Side-chain replacements in a nanobody against a FliG domain protein

The starting design was a 121-residue nanobody, modelled with its three CDR loops and part of its framework against a largely helical surface. Its target was the flagellar motor switch protein FliG C-terminal domain-containing protein from a Syntrophobacteraceae bacterium. All structures and binding effects described here were predicted, and none was measured.

Target sequence: MQNEDDPNTQSETQSPASKVREVEKLASRLLEMSVNEKIKLAMLGDAEARRLLVRDSNRLVQMAILENPRLTDNEIISMANSRSTPEEMLRAIAGNRYWCRTYAVRLALVKNPKTPPSLALRMVGGLVSSDLKLLSNSKSISPAVAHQAKKLAFKNK

Starting nanobody: QVQLVESGGGLVQAGDSLRLSCAASGLTGGNYVMGWFRQAPGREREFVASIDWVTGTTYGTDSVKGRFAISRDNAKNTMYLQMNSLKPEDTAVYYCAALGYTRPGRVRLYWGQGTQVTVSS

Predicted structure:
Amino acid sequence: MQNEDDPNTQSETQSPASKVREVEKLASRLLEMSVNEKIKLAMLGDAEARRLLVRDSNRLVQMAILENPRLTDNEIISMANSRSTPEEMLRAIAGNRYWCRTYAVRLALVKNPKTPPSLALRMVGGLVSSDLKLLSNSKSISPAVAHQAKKLAFKNK
Amino acid sequence: QVQLVESGGGLVQAGDSLRLSCAASGLTGGNYVMGWFRQAPGREREFVASIDWVTGTTYGTDSVKGRFAISRDNAKNTMYLQMNSLKPEDTAVYYCAALGYTRPGRVRLYWGQGTQVTVSS
């Protein structure tokens, strides 16, 4: 109802409300930015900017995130795990040999129901038996991927 | 090495049509996005339209909706911009842009040299 926790406190202590307000301010600025400015921010900005821009409707902006030299493995893993990541972005990550060197990235892509099944099928063969067994029983991924995971999980001598 | 070569610009009258082309080479894997930008004298470069090369999905800025159409020919690796009902305000240098992979697999932003479009009243 009434907001009594105004972030203009006299203390130096950082508050959760102050962080939320900074994120909301950045999101509002993005609505006003040109595509050119968003591409520059994607390529040069920080992790907070990249997290917001991954959902931009313009594919040039989404793709520009992957050019940023400060992009971390953890950010890629987070994007690959998220149901909010656009399919087009998942496809771009899956086609990048550097990011897909990381097991966690390959597993995240295969587990994500938005990953195109043809791409998930190419990666499922590189997963360890324990993950294959979990995937074989998953109802959130395509039946073709789950079936292949089952086949691979029980391939023994 | 990536090359983007624009063509099709020129001098036309208000109400005329032009078709711009951008021939691309050096991009690999098909998983890239191409687009058109324009820059009028004394103004900042602005986005016009983009196309996802895999899906054919397009996105265009409001100021040209209904008048400009972006398309592609995969066999020729060429992007097009069909510009109809041209206005003097459309006068600009039009640039082709691409974001995609090259060997050895880096995502990079590439620009063409531009083609001039001049619309007289």

Numbering runs sequentially along each chain, not by an antibody scheme, and residues belong to the nanobody unless marked as the target's. Framework F37 and F47 covered a hydrophobic patch formed by target V35, I39 and L60. N31 in CDR1 and V54 in CDR2 lay against target R91, while D52 formed salt bridges with target R59 and R91. In CDR3, L99 rested on target L60, M63 and A64, and R108 and L109 engaged target E67. This was the first working design, and replacements were carried forward only when they ranked better.

In step 1, N31S+S50N ranked far worse. N31 had hydrogen-bonded to the backbone of target R91, and S50 to target N58. The variant could not be placed reliably, so neither replacement could be singled out.

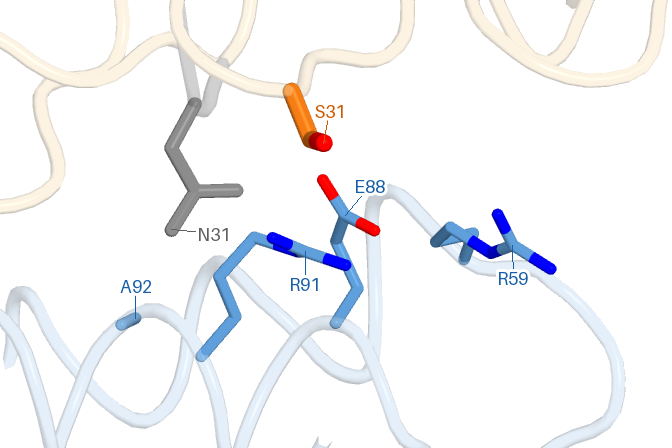
N31S near target R59, E88, R91 and A92, with the old side chain gray, the new one orange and target residues blue. Dashes in these pictures mark polar contacts in a single prediction; a bond that most other predictions lack is treated as absent in the text.

Step 2, V54A+G105I, sent computed binding sharply down. V54 had leaned on target R91, and G105 had grazed target N96. No dependable pose emerged, leaving lost packing and lost glycine flexibility as possible causes.

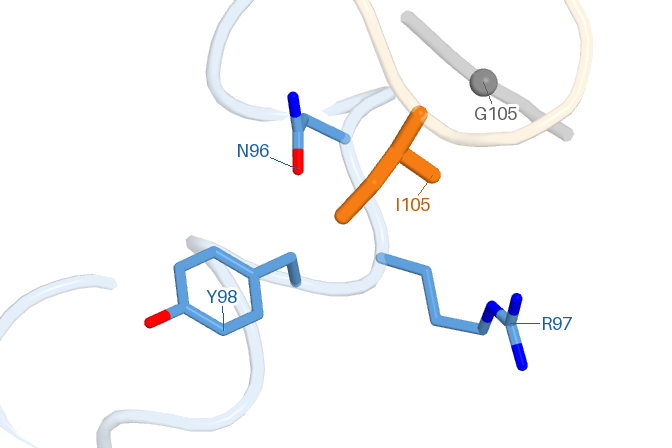
G105I near target N96, R97 and Y98.

In step 3, T57D was computed to be unfavorable. The threonine had no lasting contact, and the aspartate only brushed target R59, perhaps paying to shed water without gaining a salt bridge.

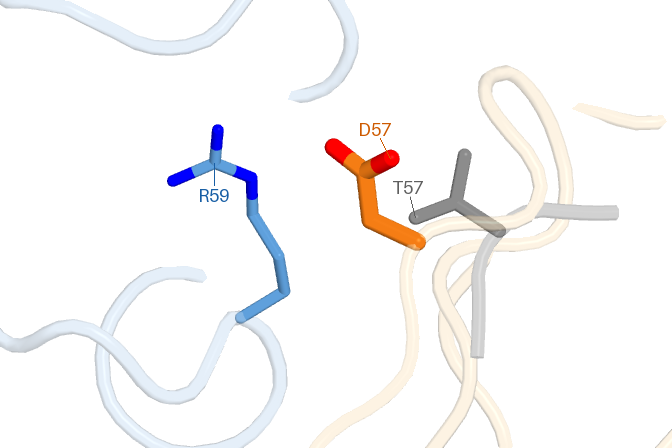
T57D beside target R59.

Step 4, N31L+G105Q, underperformed in silico. Leucine gave up the hold on target R91, while Q105 made a backbone hydrogen bond to target N96. Y32 settled on target M63 and A92, but L99 left target L60 and V107 left target M63. This step alone could not apportion the loss.

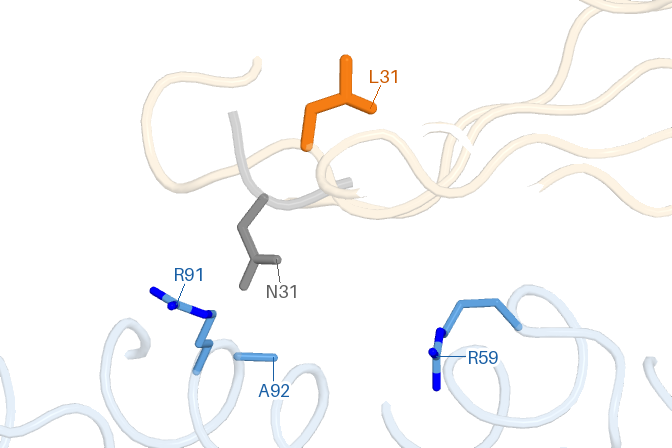
N31L near target R59, R91 and A92.

In step 5, L99A ranked about the same and was not kept. Alanine retained target M63 but no longer reached target L60 or A64, suggesting that leucine's full bulk was dispensable.

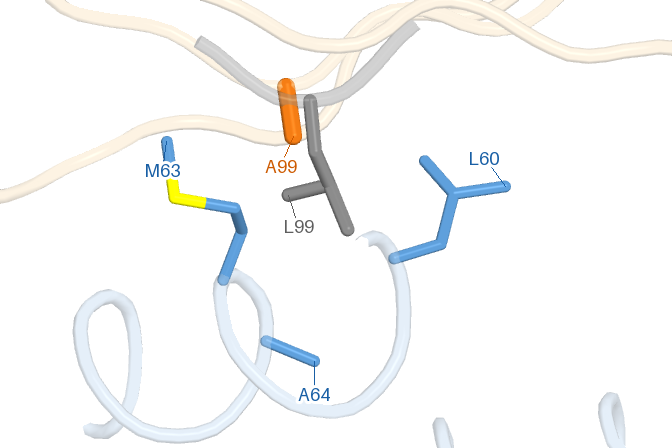
L99A against target L60, M63 and A64.

Step 6, N31L alone, left computed binding about level and was also set aside. The pose shifted, the contact with target R91 vanished, and Y32 again met target M63 and A92, possibly compensating. By comparison, G105Q was the likely liability in step 4.

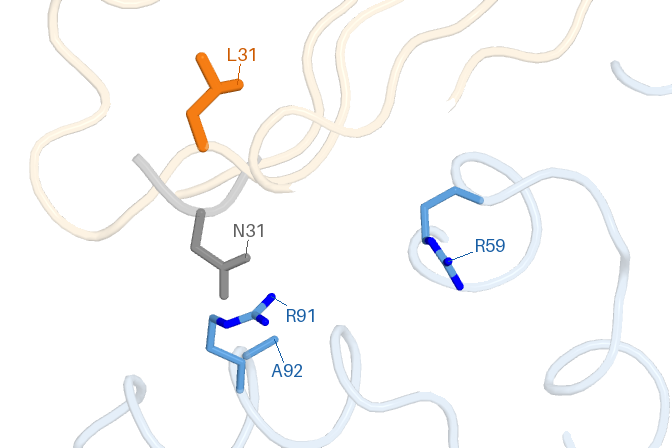
N31L alone, with target R59, R91 and A92.

In step 7, Y59G+Y101S ranked better and became the working design. Y59 had covered target S57 and N58, while Y101 had touched target N96 and hydrogen-bonded to the backbone of target A92. Neither small successor made a lasting contact, although T57 now reached target R59. The contacts did not readily explain the gain; removing one or both rings may have eased the fit.

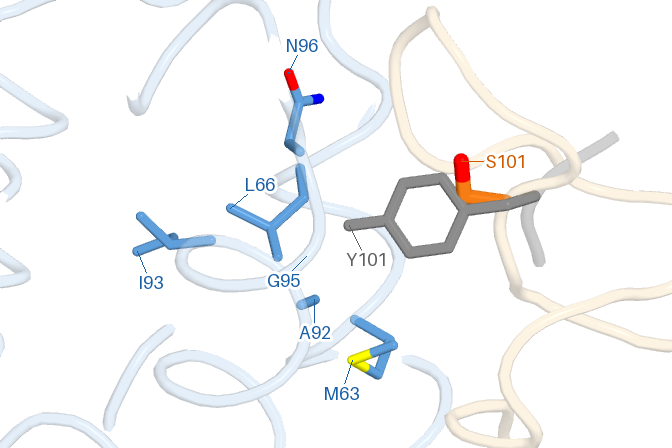
Y101S among target M63, L66, A92, I93, G95 and N96.

Step 8, L109S, was computed to be strongly unfavorable. Serine kept the backbone hydrogen bond to target E67 and added another bond to it, but lost the packing against target M43. A polar bond apparently could not substitute for hydrophobic contact with the methionine.

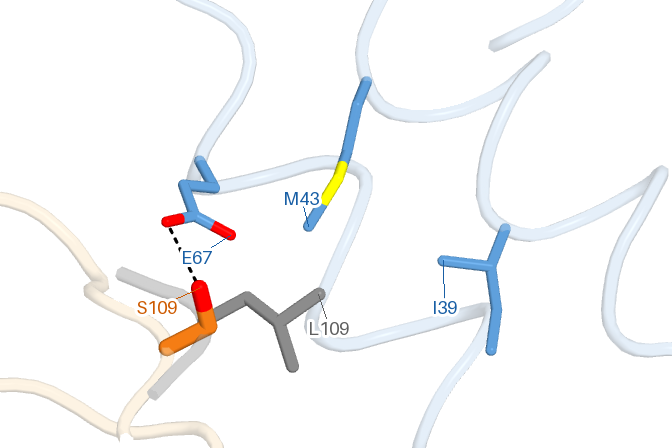
L109S near target I39, M43 and E67.

With L99Q in step 9, computed binding went down. Glutamine preserved the contacts with target L60, M63 and A64 and even hydrogen-bonded to the backbone of target L60, though L109 slipped off target M43. Since alanine had been tolerated earlier, a polar amide in this hydrophobic site was the probable cost.

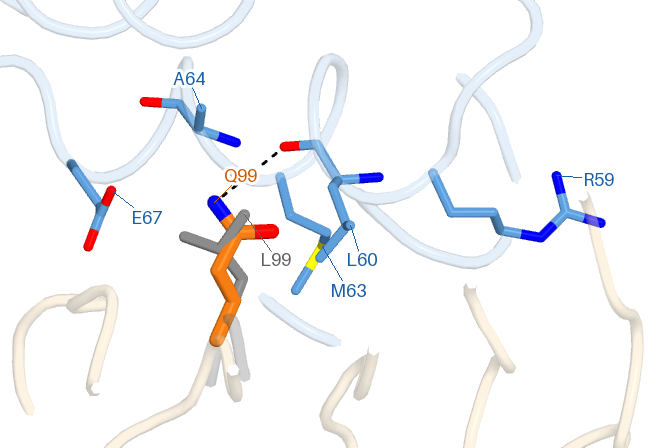
L99Q among target R59, L60, M63, A64 and E67.

In step 10, R106Y ranked far worse. Arginine had skimmed target L66 through P69, N96 and W99, whereas tyrosine only grazed target E67. The nanobody shifted, and N31 lost the hydrogen bonds it made in the working design to target R91 and the backbone of target E88. The damage seemed to extend well beyond the replaced residue.

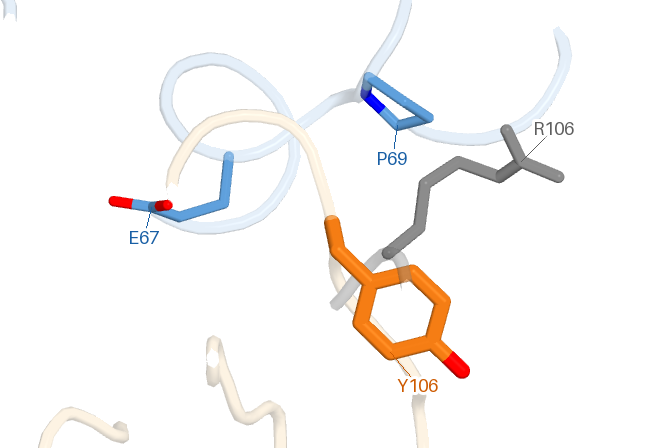
R106Y near target E67 and P69, with the old binder laid onto the new pose.

Step 11, T57S+L109Q, underperformed badly in silico. Position 57 lost its packing on target R59, position 109 lost target M43 and E67, and the pose moved. This agreed with a need for leucine's hydrophobic contact at 109, although T57S may have contributed.

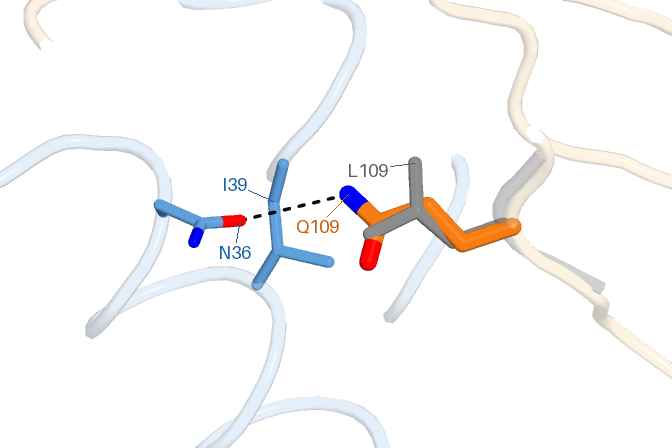
L109Q near target N36 and I39, with the old binder laid onto the new pose.

In step 12, V107N was expected to hurt greatly. Valine had rested against target L66; asparagine instead hydrogen-bonded to target E67, and N31 came away from target E88 and R91. Trading nonpolar packing for a polar bond again appeared costly.

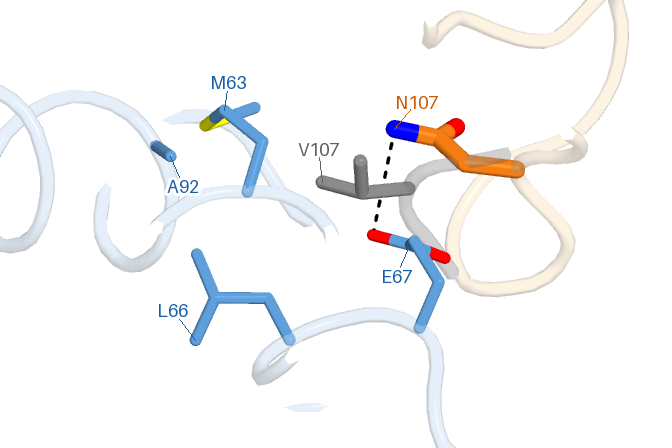
V107N near target M63, L66, E67 and A92.

Computed binding fell steeply with N31M+R108K in step 13. Methionine could not reproduce the amide chemistry of N31 beside target E88 and R91, and lysine replaced an arginine lying against target E67. Without a trustworthy pose, the cause remained unresolved.

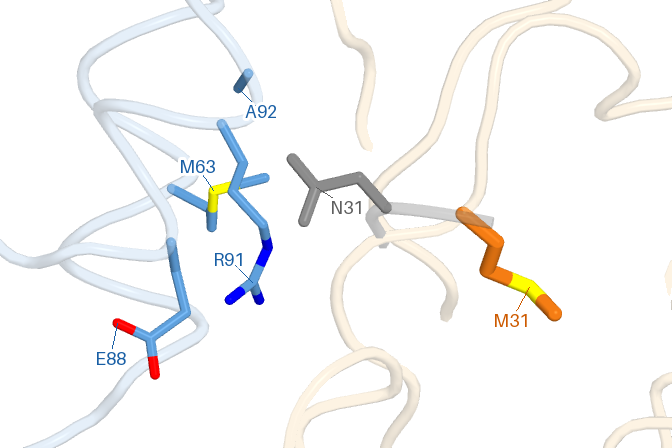
N31M near target M63, E88, R91 and A92, with the variant laid onto the earlier design's pose.

Step 14, L109P, ranked far worse. Leucine had touched target M43 and bonded through its backbone to target E67. Proline lacks the backbone NH for such a bond and restricts the loop, a plausible explanation that could not be checked because the variant's placement was uncertain.

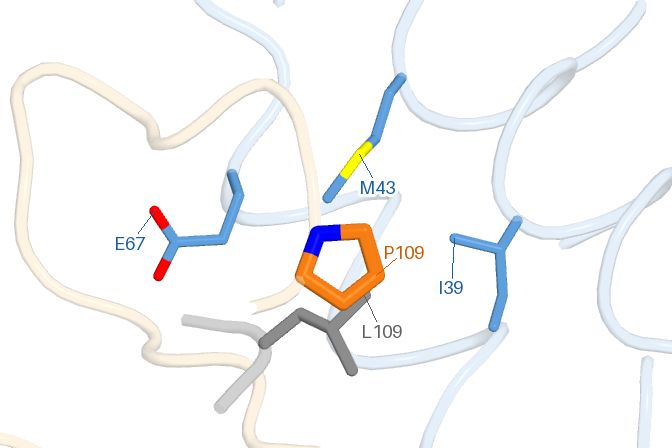
L109P near target I39, M43 and E67.

In step 15, S101Q+R106W outperformed the working design in silico and took its place. Where serine had no stable partner, glutamine lay against target A92 and hydrogen-bonded to its backbone. Tryptophan exchanged arginine's glancing contacts for packing against target Y98 and W99, an aromatic surface suited to its broad ring. G105 also gained a backbone-to-backbone hydrogen bond with target G95. Either replacement, or both, could have supplied the benefit.

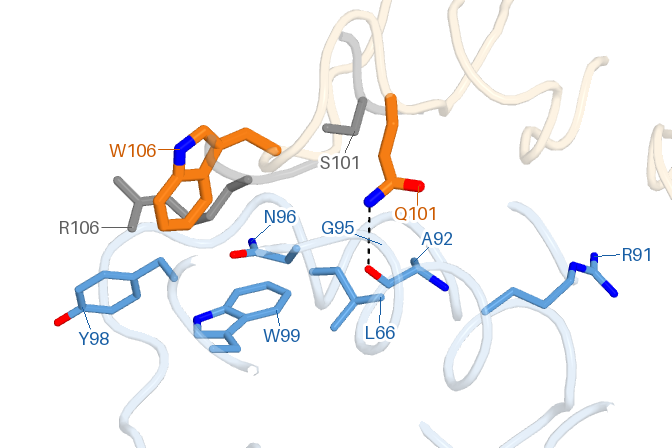
S101Q+R106W among target L66, R91, A92, G95, N96, Y98 and W99.

Step 16, P104R, raised computed binding and was carried forward. Like proline, arginine lay against target R97, but it also took over from G105 the backbone bond with target G95. Freeing a backbone NH or relaxing the loop may have outweighed bringing two positive charges together.

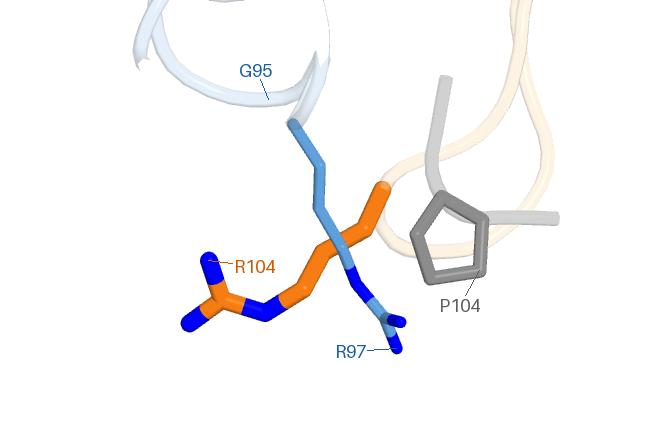
P104R beside target G95 and R97.

In step 17, Q101R+W106Y was computed to be highly unfavorable. Position 101 abandoned target A92 for a salt bridge with target E67, while tyrosine held none of tryptophan's contacts with target N96, Y98 and W99. The pose shifted, as it had with tyrosine at 106 in step 10, though here the two replacements could not be separated.

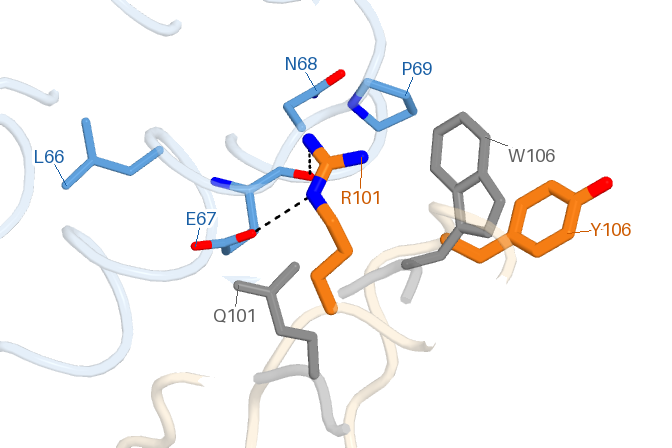
Q101R+W106Y near target L66, E67, N68 and P69, with the old binder laid onto the new pose.

The best design overall was the one from step 16, carrying Y59G+Y101Q+P104R+R106W relative to the start. It ranked far better than the starting design, and its interface was predicted with confidence.

Final nanobody: QVQLVESGGGLVQAGDSLRLSCAASGLTGGNYVMGWFRQAPGREREFVASIDWVTGTTGGTDSVKGRFAISRDNAKNTMYLQMNSLKPEDTAVYYCAALGQTRRGWVRLYWGQGTQVTVSS

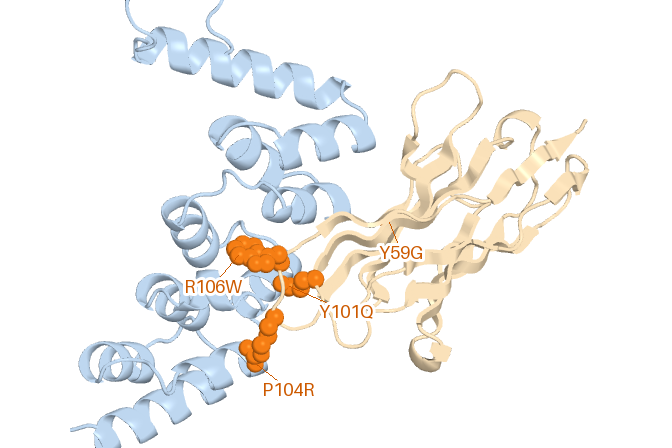
The whole final complex, with the target pale blue, the binder pale orange and side chains that differ from the start as orange spheres.

Taken together, the predictions favored hydrophobic cover for this target's helices: F37 and F47 around target V35 and L60, V107 on target L66, and L109 on target M43 with its backbone free to bond to target E67. Position 99 accepted leucine or alanine. N31, D52 and V54 surrounded target R91, although leucine at 31 was tolerated in the starting design. The predicted gains came with removing the tyrosines at 59 and 101 together, then pairing glutamine at 101, on target A92, with tryptophan at 106, on target Y98 and W99, and then placing arginine at 104, backbone-bonded to target G95.

The predictions disfavored polar replacements at 99, 107 and 109, proline at 109, aspartate at 57, tyrosine at 106 and probably larger residues in place of G105. New hydrogen bonds or salt bridges to target E67 never made up for the packing lost alongside them.